A tryptophan on a helix of the target, the mini-circle protein from Actinomycetes, is the landmark of this site, which also includes a polar loop, a glycine-rich loop and a second tryptophan.

Target sequence: MATRDRRRDTPPPRTGGSEAETLRGFLDYLRTSVAAKVEGAPEPEVRTAAVRSGTNLLGLLHHLTYVERAIFLGDQVTDWQATFSAAPTDSVAEVVARYRTAVESANTVLDRCTDLAAPLPRPEAGSGLGKPAPSVRWALAHMIEETGRHAGHADILRELIDGSTGR

Starting minibinder, 80 residues: SREFEQYSKELAAQLERARAEAEANGGNPSPEQRQLIEQLERALRVASNFDGLPGMYDEEDRRKARRIAQEAIRAFERSQ

A model of the two together, with the target as the first chain:
């Protein structure tokens, strides 16, 4: 089993990796990027809406924590819109720690997966409709899409807060 | 506006009210209040997932989710 603690602030190699290694590598790269943007951002701006939608930087990571758990662990989420706001009493450090713990738990599940076409080995999806778990491939692709989209939002929000740029 | 976004907003408000009513009842909900809260929670979960995780659900899922949301909304209205 490859070590999960390697530096993940760069994308995976362009060649030589399996499909699973490549998809996980891009996901880890995005996970690292979005967490770093949130962790380095100042209070109170990190939790303050900077756009009309009410979107804030800390809330994006709080939301992604729920997505990681729902997709890979099967956690049920009653109200997805509410997940875009951390509790007022949550510190940045606590939200970041919960995100990283969710990522570790998700990776433990992925370490057991040998067939990308097989469904995730977890209880029924948290949809409330009784649908089976998605395939490992679908879950990886979805997480890359969603984490990437929100990492892009985080990049812009962080630049608005203090001019920080880059991944 | 999106159909399930509207359901989610309405169901979330109804759930908050139902929980508040149960708390006002000494924090010990009646069987009917417990059943309603559970129904609203499920309906909100279904509607919220449909809105929050697009692409996982087909048209049959959409019809089922709509029915679940409408039934919960009506149940709450009858409880008032």
């Amino acid at each position: 089993m490859a070590t999960r603690d390697r530096r993940r602030d760069t994308p995976p190699p362009r060649t030589g990796g399996s499909e699973a290694e490549t998809l996980r590598g891009f996901l880890d790269y995005l996970r690292t990027s979005v967490a770093a943007k949130v962790e380095g951002a100042p209070e109170p701006e990190v939790r303050t809406a900077a756009v009309r939608s009410g979107t804030n930087l800390l809330g994006l990571l709080h939301h992604l924590t729920y997505v990681e758990r729902a997709i890979f662990l099967g956690d049920q989420v009653t109200d997805w819109q509410a997940t875009f706001s951390a509790a007022p009493t949550d510190s940045v450090a606590e939200v970041v720690a919960r995100y990283r713990t969710a990522v570790e738990s998700a990776n433990t599940v992925l370490d057991r997966c040998t067939d990308l076409a097989a469904p995730l080995p977890r209880p029924e999806a948290g949809s409330g409709l009784g649908k089976p778990a998605p395939s490992v491939r679908w879950a990886l692709a979805h997480m890359i899409e969603e984490t990437g989209r929100h990492a892009g939002h985080a990049d812009i929000l962080r630049e608005l807060i203090d001019g920080s740029t880059g991944r | 506006s999106r159909e399930f976004e509207q359901y989610s907003k309405e169901l979330a408000a109804q759930l908050e009210r139902a929980r508040a009513e149960a708390e006002a009842n000494g924090g010990n909900p009646s069987p009917e209040q417990r059943q309603l809260i559970e129904q609203l929670e499920r309906a909100l979960r279904v509607a919220s997932n449909f809105d929050g995780l697009p692409g996982m659900y087909d048209e049959e899922d959409r019809r089922k989710a709509r029915r679940i949301a409408q039934e919960a909304i009506r149940a709450f209205e009858r409880s008032q």

All structures and binding outcomes here are predictions, with no affinity measurements behind them.

The binder's second helix initially meets target Trp80, the polar loop (Gln76 to Asp79) and the glycine-rich loop (around Gly126 to Lys131). Each round alters the parent sequence, the best design so far. Substitutions always refer to the binder.

## Round 1: Positions 22 and 49

What does Ala22Pro/Asn49Ala do? Computed binding goes down, and no reliable pose emerges. Alanine cannot reproduce binder Asn49's hydrogen bonds to target Trp80 and the Gly126 backbone. Proline, though away from the interface, may distort helix 1, so either could be responsible.

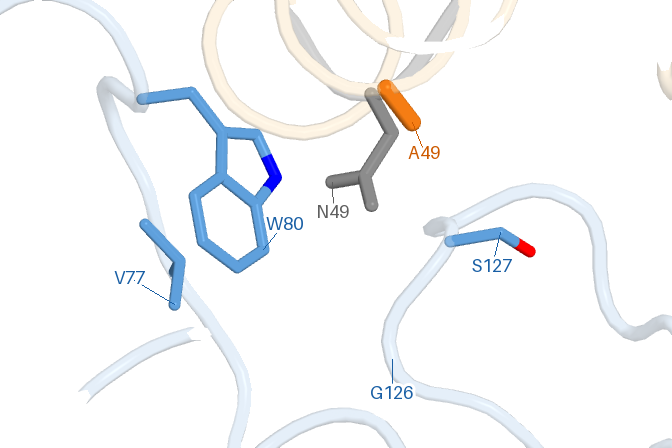
Asn49Ala overlaid on the parent's pose, with the old side chain gray, the new one orange and target residues, including Trp80 and Gly126, blue. Only one of the repeated predictions is pictured each time, with dashes for its possible hydrogen bonds; the text goes by what most predictions agree on, which may be fewer bonds.

## Round 2: Positions 48 and 49

How does Ser48His/Asn49Leu fare? It is predicted to bind more weakly, with uncertain placement. Binder Ser48 and Asn49 both hydrogen-bond to target Trp80, an arrangement that bulkier replacements probably disrupt.

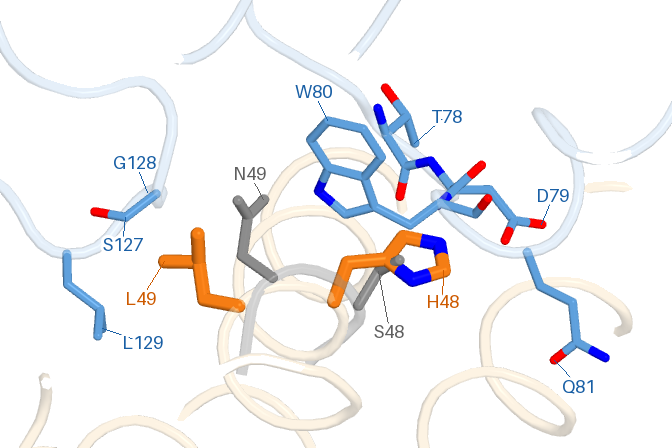
Ser48His/Asn49Leu overlaid on the parent's pose, near target Trp80 and Ser127.

## Round 3: Positions 41 and 44

What about Glu41Leu/Leu44His, earlier in helix 2? The pair is expected to hurt, and the pose is unresolved. Binder Glu41 only grazes target Thr78, whereas Leu44 rests against it and neighbouring Asp79. A polar histidine ring may fit there less well.

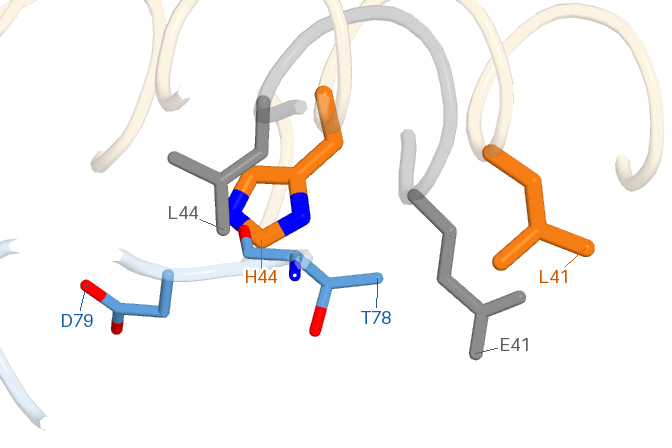
Glu41Leu/Leu44His beside target Thr78 and Asp79.

## Round 4: Position 5

Does Glu5Tyr in helix 1 matter? Computed binding goes up, making this the parent sequence. Glutamate has no lasting contact, but tyrosine lies against target Gln81, plausibly adding buried surface.

Elsewhere, binder Lys9 gains a salt bridge to target Asp79, binder Arg42 a hydrogen bond to the target's Gly128 backbone, and binder Phe50 contact with target Leu129. Binder Leu44 and Arg45 lose some polar-loop contacts.

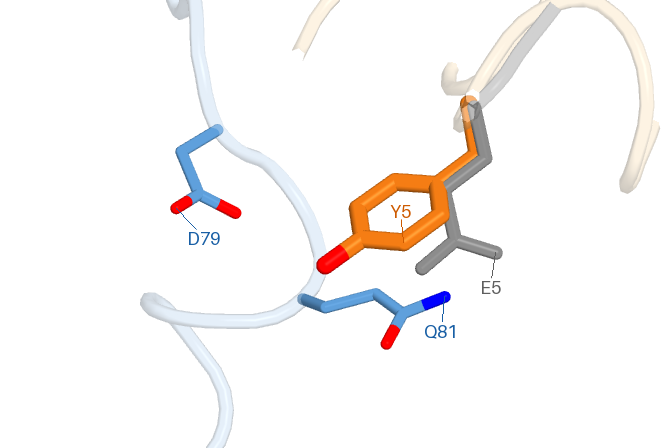
Glu5Tyr near target Asp79 and Gln81, with the old binder overlaid on the new pose.

## Round 5: Positions 8 and 61

What follows from Ser8Asp/Asp61Ser? The modelled interface deteriorates sharply, leaving no dependable pose. Serine removes the charge with which binder Asp61, in helix 3, pairs with target Lys131. Binder Ser8 merely brushes target Thr78, though its share cannot be separated here.

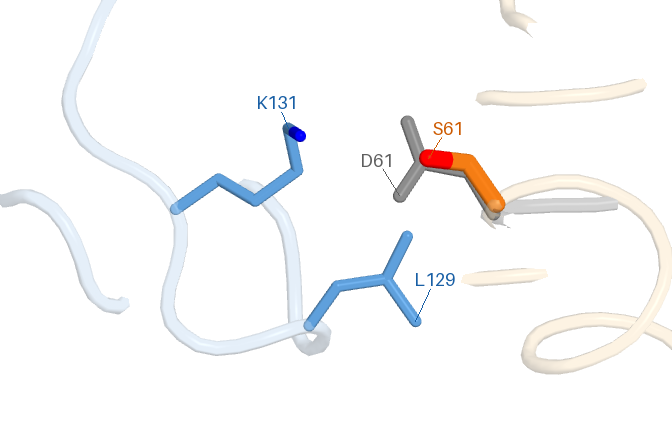
Asp61Ser overlaid on the parent's pose, beside target Leu129 and Lys131.

## Round 6: Position 48

How does Ser48Glu compare? It is predicted to bind worse, without a clear pose. In this parent, binder Ser48 sits against target Thr78, where a long, charged side chain may lack room.

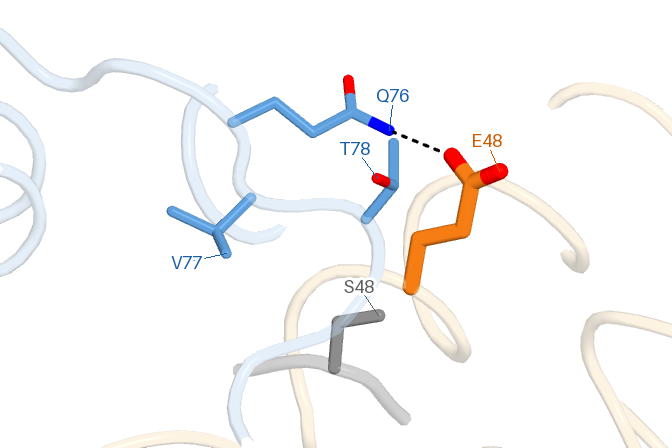
Ser48Glu beside target Gln76, Val77 and Thr78.

## Round 7: Position 51

What happens with Asp51Pro? Computed binding drops steeply, and placement becomes uncertain. Binder Asp51 hardly touches target Trp80, so the cause may be structural: proline lacks a backbone amide hydrogen and could disturb the end of helix 2.

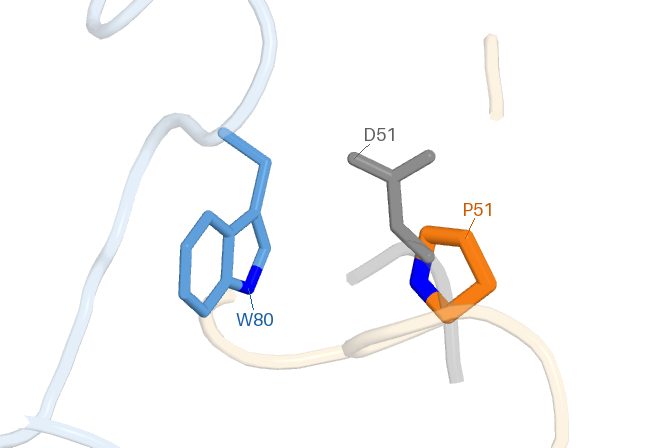
Asp51Pro near target Trp80.

## Round 8: Positions 9 and 50

And Lys9Glu/Phe50Lys? This variant is predicted to bind far more weakly, with no trustworthy pose. Glutamate replaces the salt-bridge partner of target Asp79 with a like charge, while lysine replaces a hydrophobic ring against target Leu129. Either could be costly.

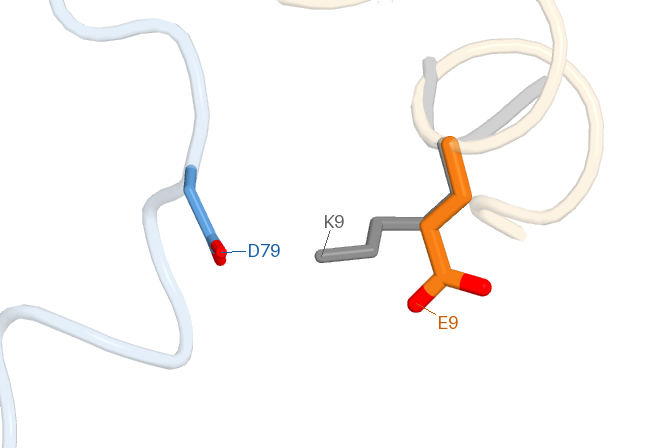
Lys9Glu overlaid on the parent's pose, near target Asp79.

## Round 9: Position 49

What does Asn49Leu do alone? It is expected to hurt, and docking becomes unclear. Here binder Asn49 hydrogen-bonds to the target backbone at Gly126 and Ser127. Leucine is similar in size, suggesting that the polar amide matters.

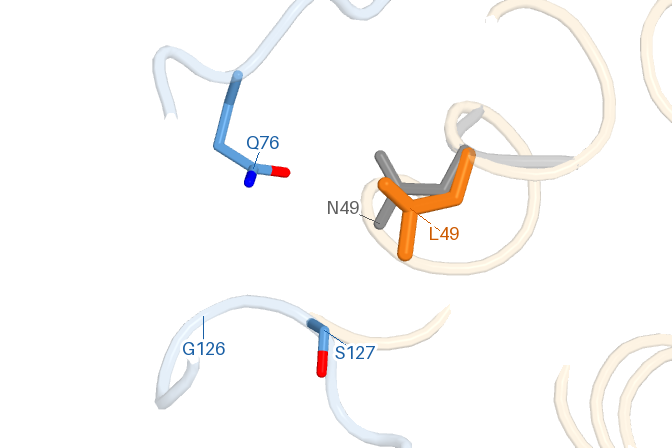
Asn49Leu near target Gly126 and Ser127.

## Round 10: Position 61

What about Asp61Ser by itself? Computed binding goes far down, with no settled pose, so round 5's decline need not involve Ser8Asp. Losing the salt bridge to target Lys131 is the likely cause, perhaps along with packing on target Leu129.

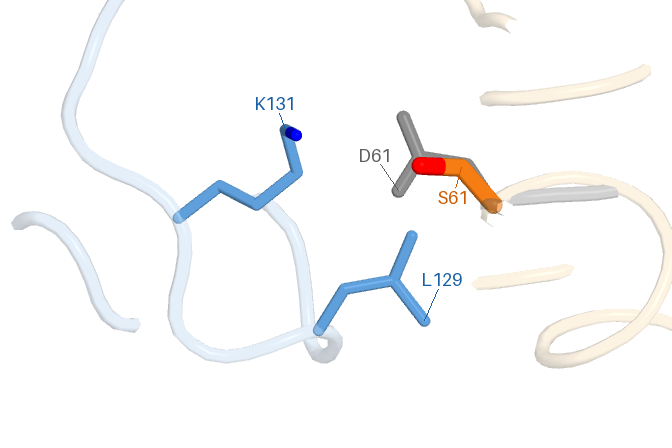
Asp61Ser overlaid on the parent's pose, with target Leu129 and Lys131.

## Round 11: Positions 45 and 50

Where does Arg45Leu/Phe50Leu lead? The design is predicted to bind much more tightly and becomes the parent sequence. Binder Leu45 keeps the contact with target Gln76 but gives up arginine's hydrogen bond to the target's Ala125 backbone. Binder Leu50 only skims target Leu129, where phenylalanine packs.

The benefit may be indirect. Binder Ser48 gains hydrogen bonds to the target backbone at Val77 and Asp79, and binder Asn49 trades target Ser127 for Trp80, although binder Leu53 loses target Ile71. Together, the smaller side chains may let helix 2 settle better.

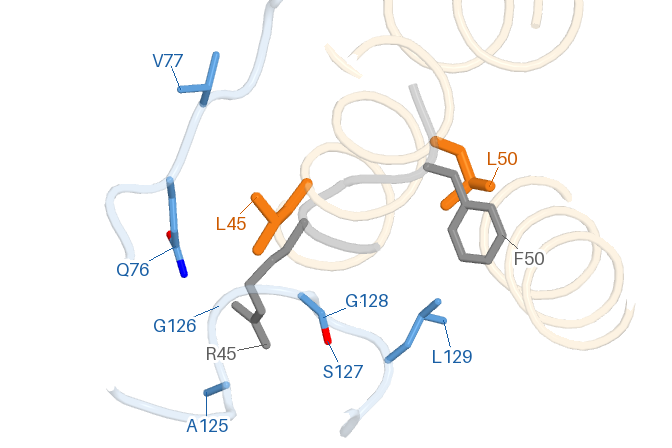
Arg45Leu/Phe50Leu with target Gln76, Ala125 and Leu129.

## Round 12: Positions 46 and 50

What comes of Val46Leu/Leu50His? The modelled interface deteriorates greatly, and the pose is unreliable. Binder Val46 nestles against target Gly128 and Leu129. Leucine may crowd that loop, while histidine brings polarity near its hydrophobic side chain.

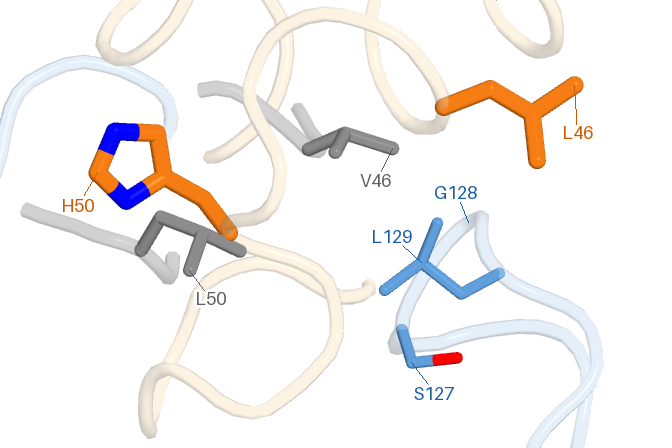
Val46Leu/Leu50His overlaid on the parent's pose, near target Gly128 and Leu129.

## Round 13: Position 51

Does Asp51Asn make a difference? It is predicted to bind far worse. Binder Asp51 now hydrogen-bonds to target Gln81, whereas asparagine holds no steady contact. Their shapes are nearly identical, so the carboxylate's stronger hydrogen bonding may matter. New packing of binder Leu45 on target Thr78 does not compensate.

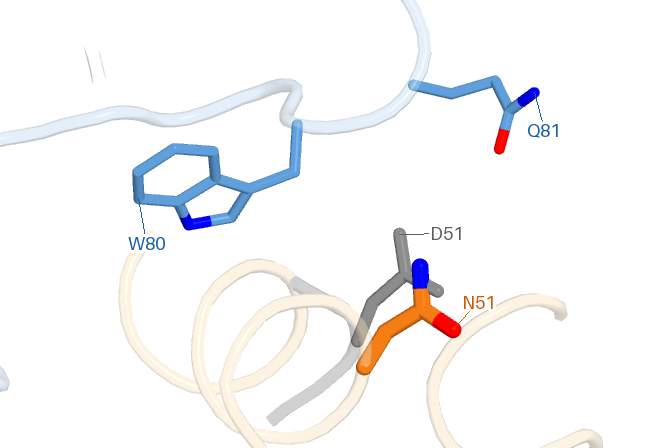
Asp51Asn beside target Trp80 and Gln81.

## Round 14: Positions 49 and 61

How does Asn49Thr/Asp61Glu perform? Computed binding falls heavily, with no convincing pose. Threonine may not reach asparagine's target partners, Trp80 and Gly126. Glutamate keeps the charge but may be too long for the same pairing with target Lys131.

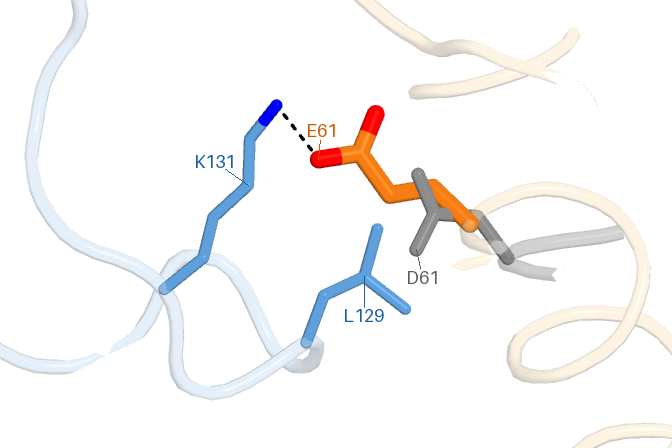
Asp61Glu beside target Leu129 and Lys131.

## Round 15: Positions 45 and 64

What is the effect of Leu45Arg/Lys64Gln? The variant is predicted to bind more weakly. Both positions keep their target partners, Gln76 and Leu129 respectively, but binder Ser48 loses its hydrogen bond to target Val77. Arginine may shift helix 2, though the pair leaves this unproven.

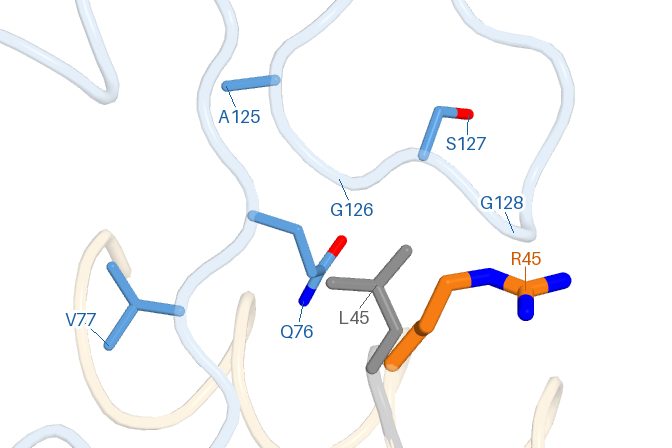
Leu45Arg near target Gln76, Val77 and Ala125.

## Round 16: Positions 55 and 64

What about Gly55Asp/Lys64Glu? The modelled interface improves, and both substitutions enter the parent sequence. In the binder's loop, Asp55 lies against target Trp138, which glycine scarcely reaches, but also approaches the like charge of target Glu145. Binder Glu64 largely withdraws from target Leu129. Added packing may outweigh these costs, but the contacts give no full explanation.

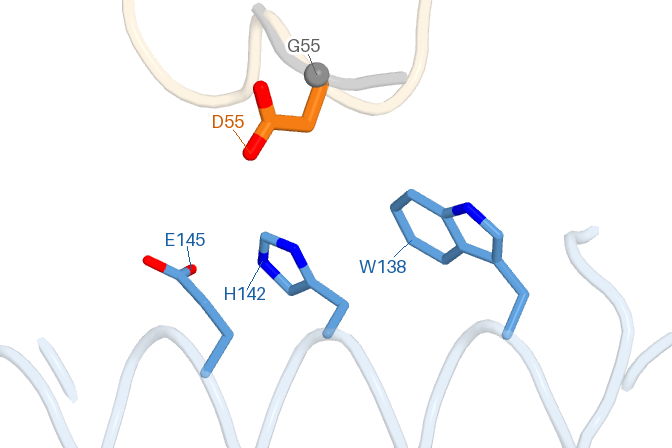
Gly55Asp with target Trp138, His142 and Glu145.

## Round 17: Positions 9 and 64

What does Lys9Arg/Glu64Arg bring? Computed binding is essentially unchanged, so the parent sequence stays. Replacing marginal contacts, binder Arg9 forms a salt bridge with target Asp79, and the arginines hydrogen-bond to the target backbone at Thr78 and Leu129. However, binder Ser48 and Asn49 lose bonds to target Asp79 and Trp80 respectively, perhaps cancelling the gains.

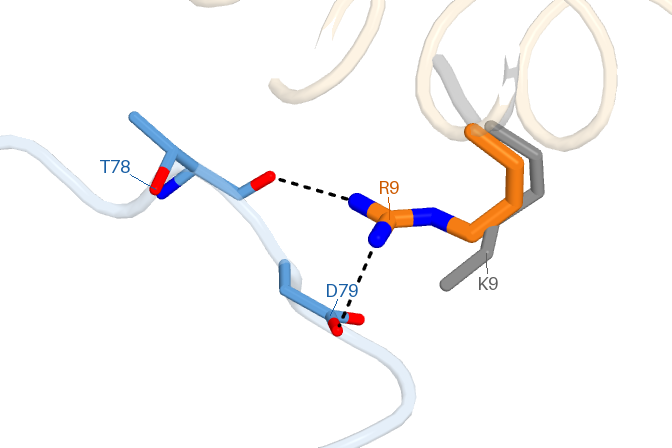
Lys9Arg beside target Thr78 and Asp79.

## Round 18: Positions 42 and 52

How does Arg42Asn/Gly52Asp turn out? It is expected to hurt badly. The shorter asparagine loses the hydrogen bond to target Gly128. Aspartate touches target Trp80 more than glycine does, but may be repelled by target Glu146. Binder Ser48 also exchanges several polar-loop contacts for a bond to the Trp80 backbone, suggesting a displaced helix.

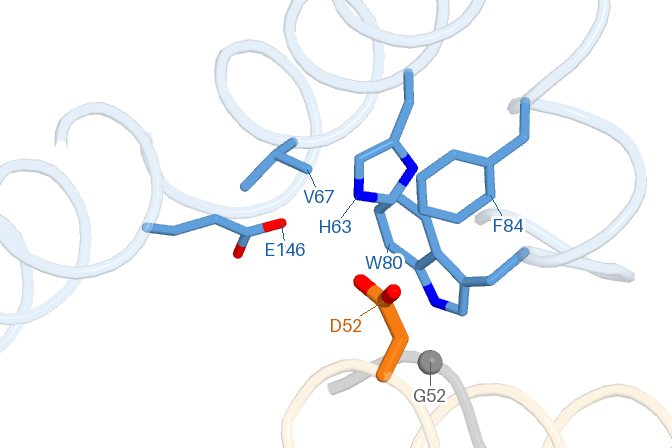
Gly52Asp with target Trp80, Phe84 and Glu146.

## What this target wants

The best design, from round 16, carries Glu5Tyr/Arg45Leu/Phe50Leu/Gly55Asp/Lys64Glu and is predicted to bind far better than the start.

Final sequence: SREFYQYSKELAAQLERARAEAEANGGNPSPEQRQLIEQLERALLVASNLDGLPDMYDEEDRREARRIAQEAIRAFERSQ

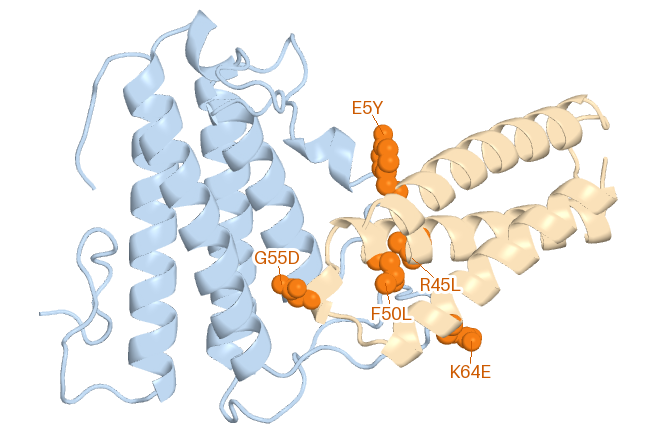
The final complex, with the target pale blue, the binder pale orange and side chains that differ from the start as orange spheres.

The predictions favor short polar side chains at the heart of the interface: binder Ser48 for the target backbone from Val77 to Asp79, Asn49 for target Trp80, Asp51 for target Gln81 and Asp61 for target Lys131. Single substitutions support each choice, as well as aromatic Tyr5 against target Gln81.

With support only from paired substitutions, they also favor binder Arg42 reaching the glycine-rich loop's backbone, aliphatic residues at 44, 45, 46 and 50 along the two target loops, and Asp55 against target Trp138 together with binder Glu64.

In the binder, they argue against bulk at 48, losing the amide at 49, and removing the charge at 51 or 61. More tentatively, they disfavor helical prolines and acids at 9 or 52, which face the target's own acids. Extra contacts appear to offer little when they cost the central hydrogen bonds.